A methionine on a helix, flanked by hydrophobic strand residues and an acidic patch, marks this site on an archaeal RNA-binding protein. The binder is a nanobody, numbered sequentially along its chain and not by an antibody scheme. All structures and binding changes here are computed, not measured.

Target sequence: MNKLTIGSKCVIYSVASHDSIMKTTGIFRGFVALGEDTSLSIELGEEHGELKGKIRLIPMGSIAAVDVIELAEEEEEEDEGEKIYYS

Starting nanobody: QVQLQESGGGLVQAGGSLRLSCTTSGFTFSVLSISWFRQAPGEEREFVGAINVLFDYTDYADSVKGRFTISRDNAKNTFYLQMNSLKTEDTAVYYCAKEQRLGFTRNPNAYDYWGQGTQVTVSS

The two are predicted to dock like this:
């Protein structure tokens, strides 16, 4: 397994302020660019209670570890990476 | 012992191309993300670009976007910076760098591991 696919269920461990670790459980939904930096978009799971179904943006530079709980299938992935080959 | 080592620098005419390599060794896990920085004399280190293969994501500074491409070899221990359409403004020492964490950021102060650098000189 060489890539975390969009739609995968995962736990993201990220560094928050004051050296604490934030644990985010949910579905990886893609990337959001904020200025010059990029965040992951995670749809929060039941583990987050009232926030279930909401989106958490996690700065890519803060990610310490990722647990892959369930990898989404790639068989339905179109050739998006190759179709964006600018030519 | 954890090491990053750049190679492939040299002298090239404007409009030319060069490919730099960053070889990683001594890490306990496969290296999934590498960032490239550059530094001209008297300047601060400047972000060039980064790749994260876990998330299949690349990012490039505006000044190099469309001209530079970052990739990784199949052995997963070498990363490349392909530099095309080189300009004299690209003249710098190029460094590869890695955070202890899985991701990347454009801030050079977040990086724990650095190579020694390789000189790229673009003549007019």
């Amino acid at each position: 397994m060489n890539k975390l696919t969009i739609g995968s269920k995962c736990v993201i461990y990220s560094v928050a302020s004051h050296d604490s670790i934030m644990k985010t459980t949910g579905i990886f939904r893609g990337f959001v660019a904020l200025g010059e930096d990029t965040s992951l978009s995670i749809e929060l799971g039941e583990e987050h209670g009232e926030l279930k179904g909401k989106i958490r943006l996690i700065p890519m530079g803060s990610i310490a570890a990722v647990d892959v709980i369930e990898l989404a299938e790639e068989e339905e992935e179109e050739d998006e990476g190759e179709k964006i080959y600018y030519s | 012992q954890v090491q990053l080592q750049e190679s492939g620098g040299g002298l090239v005419q404007a409009g030319g191309s060069l490919r730099l390599s960053c070889t990683t060794s001594g890490f306990t896990f496969s290296v999934l993300s590498i960032s490239w920085f550059r530094q001209a004399p008297g300047e601060e280190r400047e972000f060039v670009g980064a790749i994260n293969v876990l998330f299949d994501y690349t990012d490039y500074a505006d000044s190099v976007k469309g001209r530079f491409t970052i990739s990784r070899d199949n052995a997963k221990n070498t990363f490349y910076l392909q530099m095309n359409s080189l300009k004299t403004e690209d003249t710098a020492v190029y460094y590869c760098a890695k955070e202890q964490r899985l991701g990347f950021t454009r801030n050079p102060n977040a990086y724990d591991y650095w190579g020694q650098g390789t000189q790229v000189t673009v003549s007019s």

Initially, the nanobody's CDR2 loop meets target residues including K3, L4, F31 and that methionine, M60, while CDR3 runs along target M60 to A65 and reaches E36. Each variant makes one replacement in the parent sequence, the best nanobody so far, and is compared with it.

## R106→K

Can lysine stand in for arginine in CDR3? R106→K is predicted to be deleterious. The arginine rests against target E36 and hydrogen-bonds to its backbone, whereas the lysine variant cannot be placed reliably. Positive charge alone seems insufficient, and R106 stays.

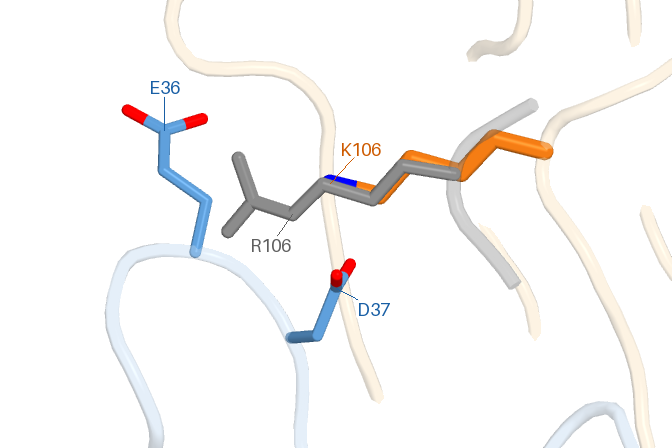
R106→K near target E36 and D37, with the old side chain gray, the new one orange and target residues blue. In every panel, a dashed line is a polar contact in that particular model; the discussion ignores those that don't recur across predictions.

## L102→F

What does an aromatic ring do at CDR3 position 102? L102→F gives a predicted loss. Leucine lies against target I63, A64 and A65 and shares a backbone hydrogen bond with I63. With phenylalanine, no dependable binding arrangement emerges, perhaps because the ring fits this surface poorly.

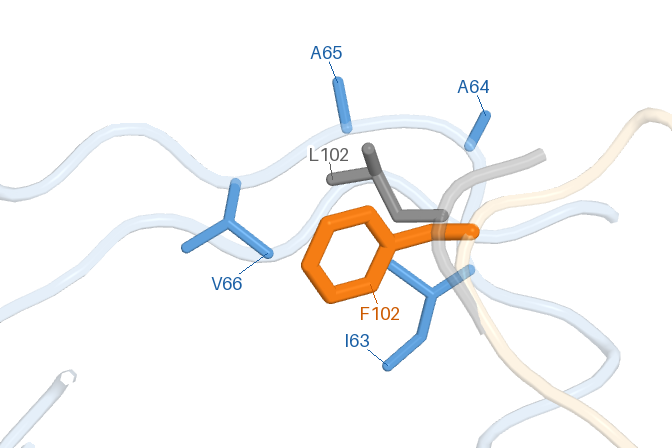
L102→F beside target I63, A64, A65 and V66.

## S30→P

Does restricting the CDR1 backbone with proline matter? S30→P is predicted to be neutral. Neither residue keeps a consistent contact with the target, and the parent sequence retains serine.

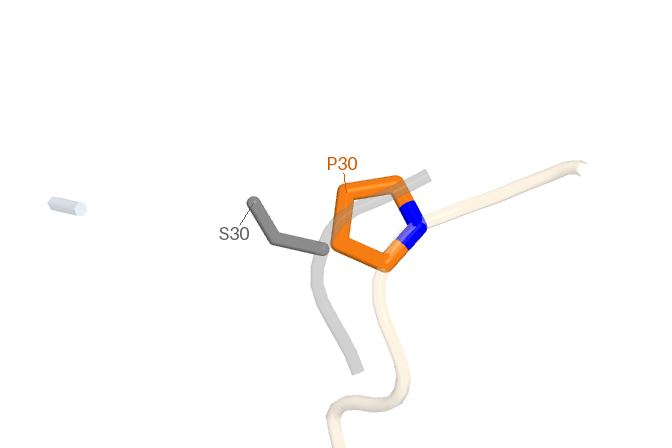
S30→P, with no target residue close enough to draw.

## G103→R

How does a long, charged side chain fare in place of a CDR3 glycine? G103→R brings a predicted loss. Glycine only grazes target M60, G61 and I63, and the arginine variant has no trustworthy placement. Since its neighbors bond to the target backbone, glycine may allow a close approach that a long side chain prevents.

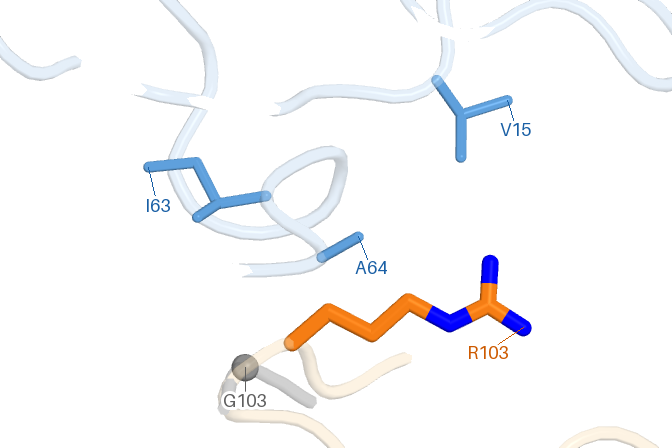
G103→R near target V15, I63 and A64, with the old binder laid onto the new pose.

## L102→G

What if CDR3 position 102 has no side chain? L102→G is predicted to be deleterious. Leucine's packing against target I63 to A65 is no longer possible, and the modelled complex becomes uncertain. Added flexibility may also unsettle the backbone pairing with target I63.

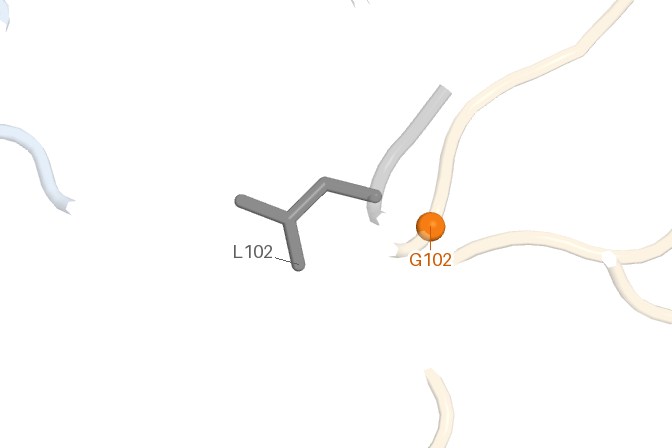
L102→G, with the old binder laid onto the new pose and no target residue close enough to draw.

## E99→L

What follows when an acidic CDR3 residue becomes hydrophobic? E99→L gives a large predicted gain. Glutamate hardly reaches target G61, while leucine packs against it. Farther along the loop, binder T105 and the backbone of R106 gain hydrogen bonds to target D37.

A nonpolar group is generally cheaper to bury than a carboxylate, so leucine may let the whole loop settle better. L99 enters the parent sequence.

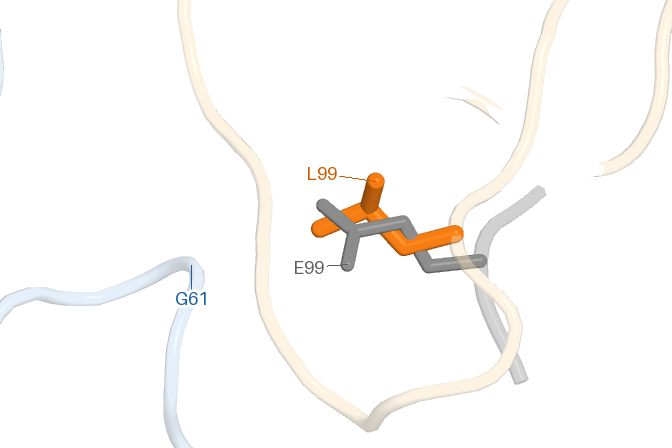
E99→L beside target G61.

## L54→W

How does a larger CDR2 side chain fare near the target's N terminus? L54→W is predicted to be deleterious. Leucine contacts target L4 and V66 and pairs with the L4 backbone. Tryptophan also reaches target M1 and V68 and bonds to the N2 backbone, but the L4 pairing disappears, as does binder F55's contact with target F28. The wider reach apparently fails to repay those losses.

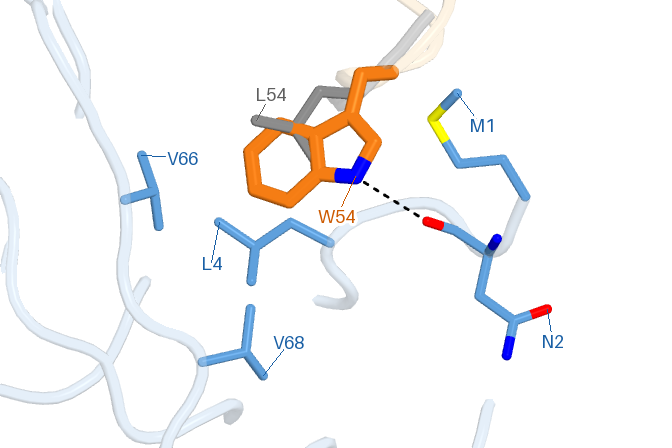
L54→W among target M1, N2, L4, V66 and V68.

## R101→G

What is the effect of removing the side chain at CDR3 position 101? R101→G is predicted to be beneficial. Arginine lies against target V15, S62, I63 and A64 and bonds to the G61 backbone. Glycine merely brushes I63 and A64, and binder F55 loses contact with target M60.

These lost contacts do not explain the gain, though arginine may carry a cost for partly burying its charge. G101 joins L99 in the parent sequence.

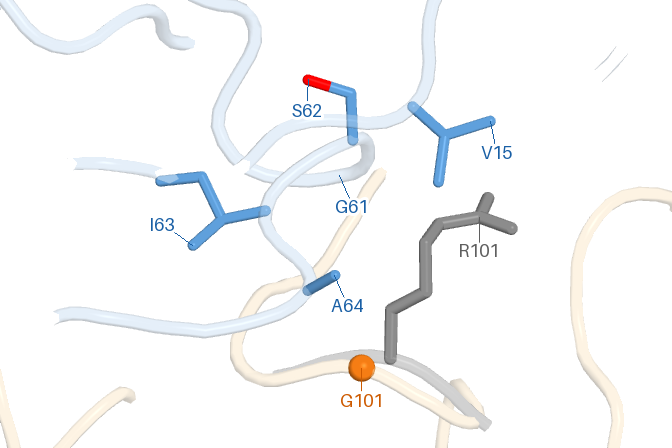
R101→G near target V15 and G61 to A64.

## S30→P with L99 and G101

How does the CDR1 proline behave in the updated parent sequence? S30→P is again predicted to be neutral. Serine and proline both lack any lasting contact with the target, and the replacement is not kept.

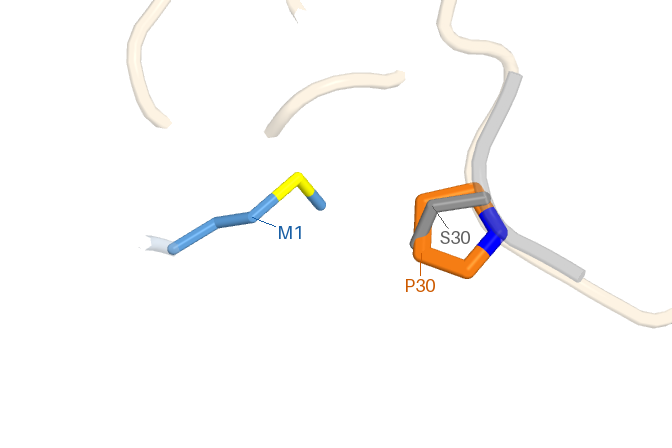
S30→P near target M1.

## G101→L

What happens when leucine occupies CDR3 position 101? G101→L yields neither a predicted gain nor a loss. Where glycine skims target I63 and A64, leucine packs against V15, S62 and A64, and binder F55 regains target M60. Bulk is tolerated, which suggests that arginine's drawback is its charge or particular shape. The parent sequence keeps glycine.

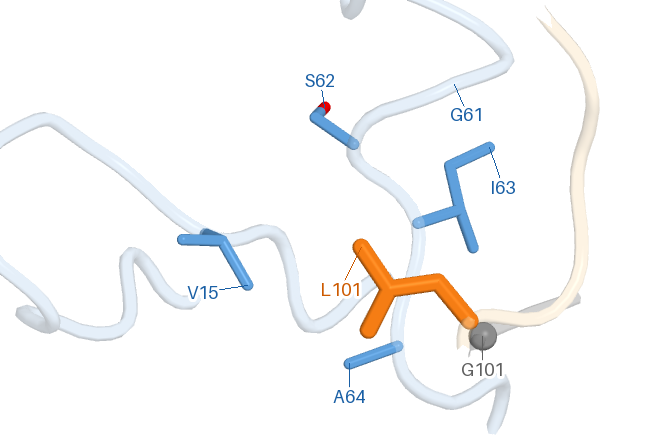
G101→L near target V15 and G61 to A64.

## F55→Y

How much does one hydroxyl on a CDR2 ring matter? F55→Y causes a large predicted loss. Phenylalanine nestles among target L4, F28, F31, L40 and I63. Tyrosine loses F28 and I63, and binder L102 also stops packing against target I63. This hydrophobic pocket probably offers the hydroxyl nothing to replace its bonds with water.

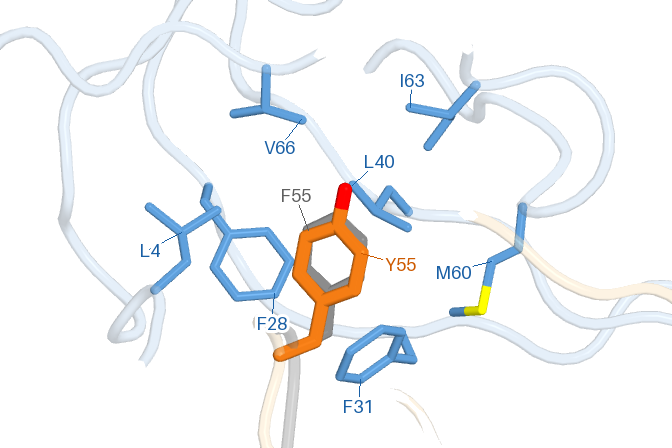
F55→Y among target L4, F28, F31, L40, M60, I63 and V66.

## L102→G with L99 and G101

How does glycine fare at CDR3 position 102 now that position 101 is also glycine? L102→G is predicted to be strongly deleterious. Leucine here spans target I63 to V66 and pairs with the I63 backbone, while the variant finds no reliable binding mode. A run of glycines may leave the loop both unanchored and too mobile.

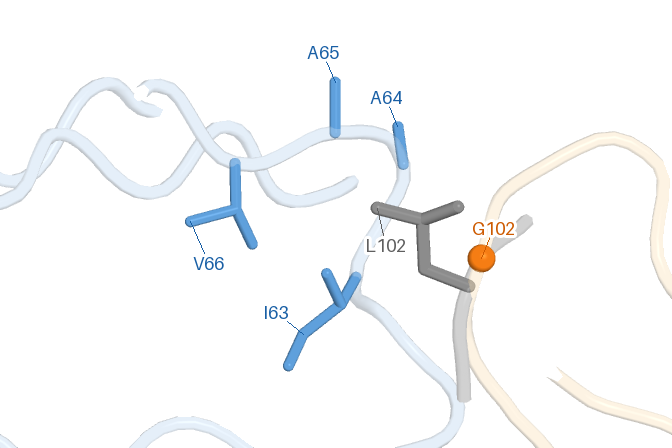
L102→G beside target I63, A64, A65 and V66.

## G103→Y

What does an aromatic residue do at CDR3 position 103? G103→Y produces a large predicted loss. Glycine's light touch on target M60, G61 and I63 gives way to a complex that cannot be modelled with confidence. Arginine and tyrosine both fare poorly, pointing to limited room or a need for glycine's backbone angles.

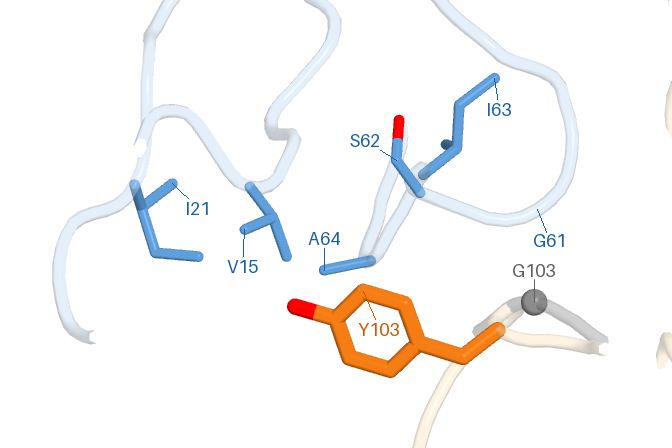
G103→Y near target V15, I21 and G61 to A64, with the old binder laid onto the new pose.

## D59→Y

What comes of exchanging a CDR2 aspartate for tyrosine near the target's acidic patch? D59→Y is predicted to be strongly deleterious. Either residue makes only glancing contact with target E36 and T38, so local contacts do not explain the result. Target M60 loses binder Y57 and gains binder F55, which may reflect a shift in CDR2.

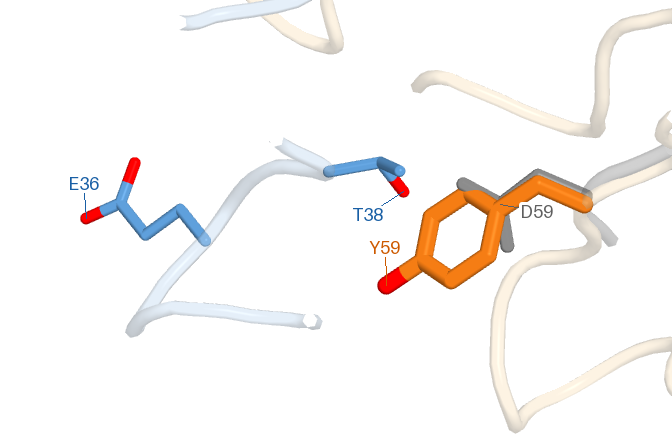
D59→Y near target E36 and T38.

## L102→S

How does a small polar residue suit CDR3 position 102? L102→S leads to a large predicted loss. Serine keeps the backbone pairing with target I63 and adds hydrogen bonds to target S87 and the A64 backbone, but leucine's packing along I63 to V66 is gone. Together with phenylalanine and glycine, this suggests a need for nonpolar bulk of about leucine's size and shape.

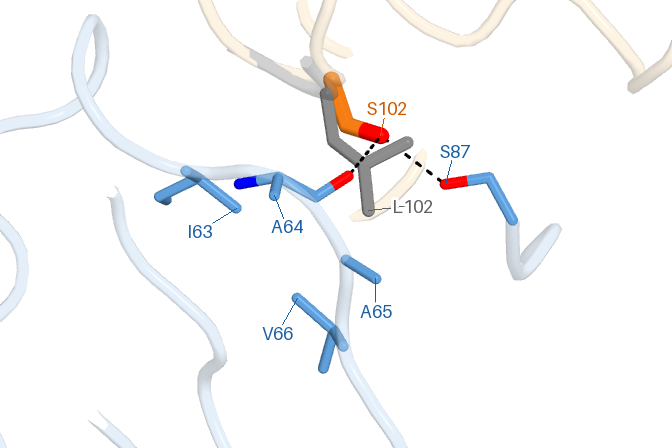
L102→S near target I63 to V66 and S87.

## R106→F

What if a hydrophobic ring faces the acidic patch from CDR3? R106→F is predicted to be strongly deleterious. Phenylalanine still leans on target E36, but the hydrogen bonds to E36 and D37 vanish, while binder F55 gains target M60. Since lysine also falls short, arginine's hydrogen-bonding geometry probably matters beyond its charge.

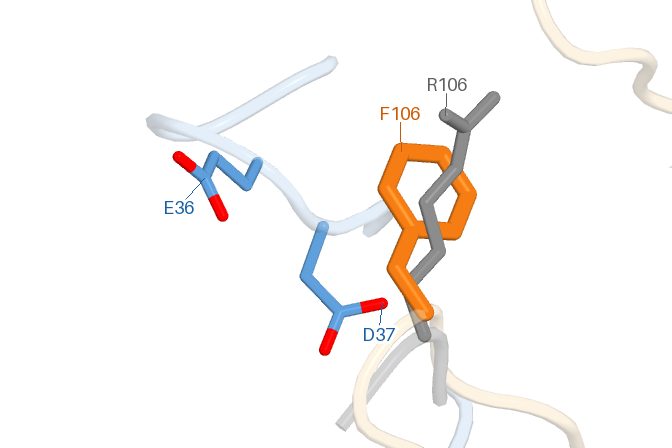
R106→F beside target E36 and D37.

## F55→L

How does an aliphatic side chain compare with the ring at CDR2 position 55? F55→L gives a predicted loss. Leucine retains target L4, F28, F31 and L40 but trades I63 for M60. The penalty is milder than with tyrosine, consistent with a pocket that prefers nonpolar groups and is better filled by phenylalanine.

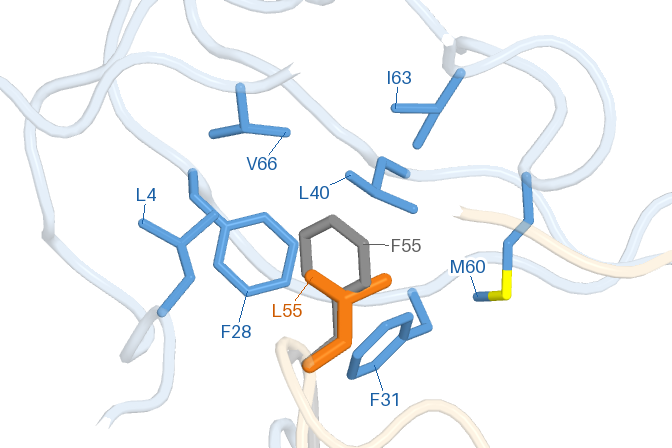
F55→L among target L4, F28, F31, L40, M60, I63 and V66.

## N52→M

What happens when CDR2 presents a methionine to the target's own? N52→M brings a large predicted loss. Both asparagine and methionine contact target M60, but in the variant binder F55 loses target I63. The longer side chain may disturb the seating of F55, although the contacts explain little of the size of this effect.

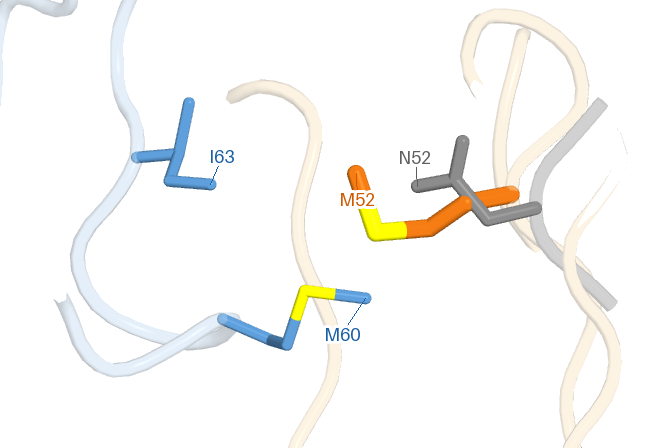
N52→M near target M60 and I63.

## F104→V

Does side-chain size matter at CDR3 position 104? F104→V is predicted to be deleterious. Both residues sit against target M60 and share a backbone hydrogen bond with target G61, so the contacts give no clear reason. The broader ring may simply cover the methionine better.

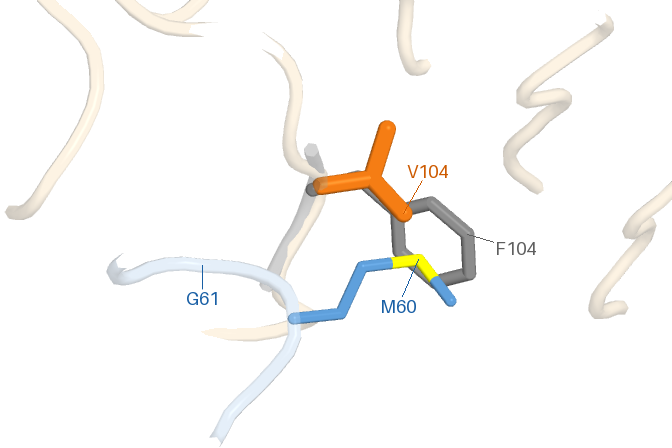
F104→V beside target M60 and G61.

## What this target wants from a binder

The best design overall carries E99→L and R101→G. It shows a large predicted gain over the starting nanobody, with an interface modelled at moderate confidence.

Final nanobody: QVQLQESGGGLVQAGGSLRLSCTTSGFTFSVLSISWFRQAPGEEREFVGAINVLFDYTDYADSVKGRFTISRDNAKNTFYLQMNSLKTEDTAVYYCAKLQGLGFTRNPNAYDYWGQGTQVTVSS

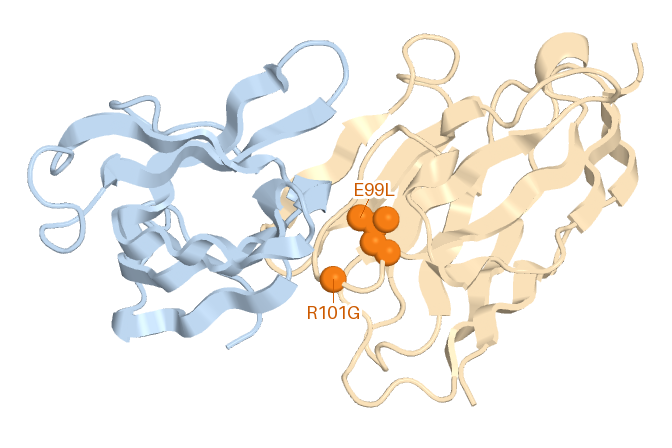
The whole final complex, with the target pale blue, the binder pale orange and the side chains changed by E99→L and R101→G as orange spheres.

In CDR2, the predictions favor phenylalanine at position 55, filling the pocket of target L4, F28, F31, L40 and I63. Around it they prefer binder L54, paired with the target L4 backbone, along with binder N52 and D59. Binder D56 forms a salt bridge with target K3, and binder Y57 meets target F31, T38 and M60, though no variant tests either position.

In CDR3, they favor leucine at 99 against target G61, leucine at 102 along target I63 to V66, and phenylalanine at 104 on target M60. Glycine suits position 103, between the residues that pair with the target backbone, and either glycine or leucine suits 101. Arginine is preferred at 106, where it joins binder T105 in hydrogen-bonding to the acidic patch of target E36 and D37.

The predictions argue against glutamate at binder position 99, arginine at 101, a hydroxyl on the ring at 55, and bulkier side chains at 52, 54, 59 or 103. They also disfavor new contacts that come at the expense of backbone pairing or well-fitted hydrophobic packing.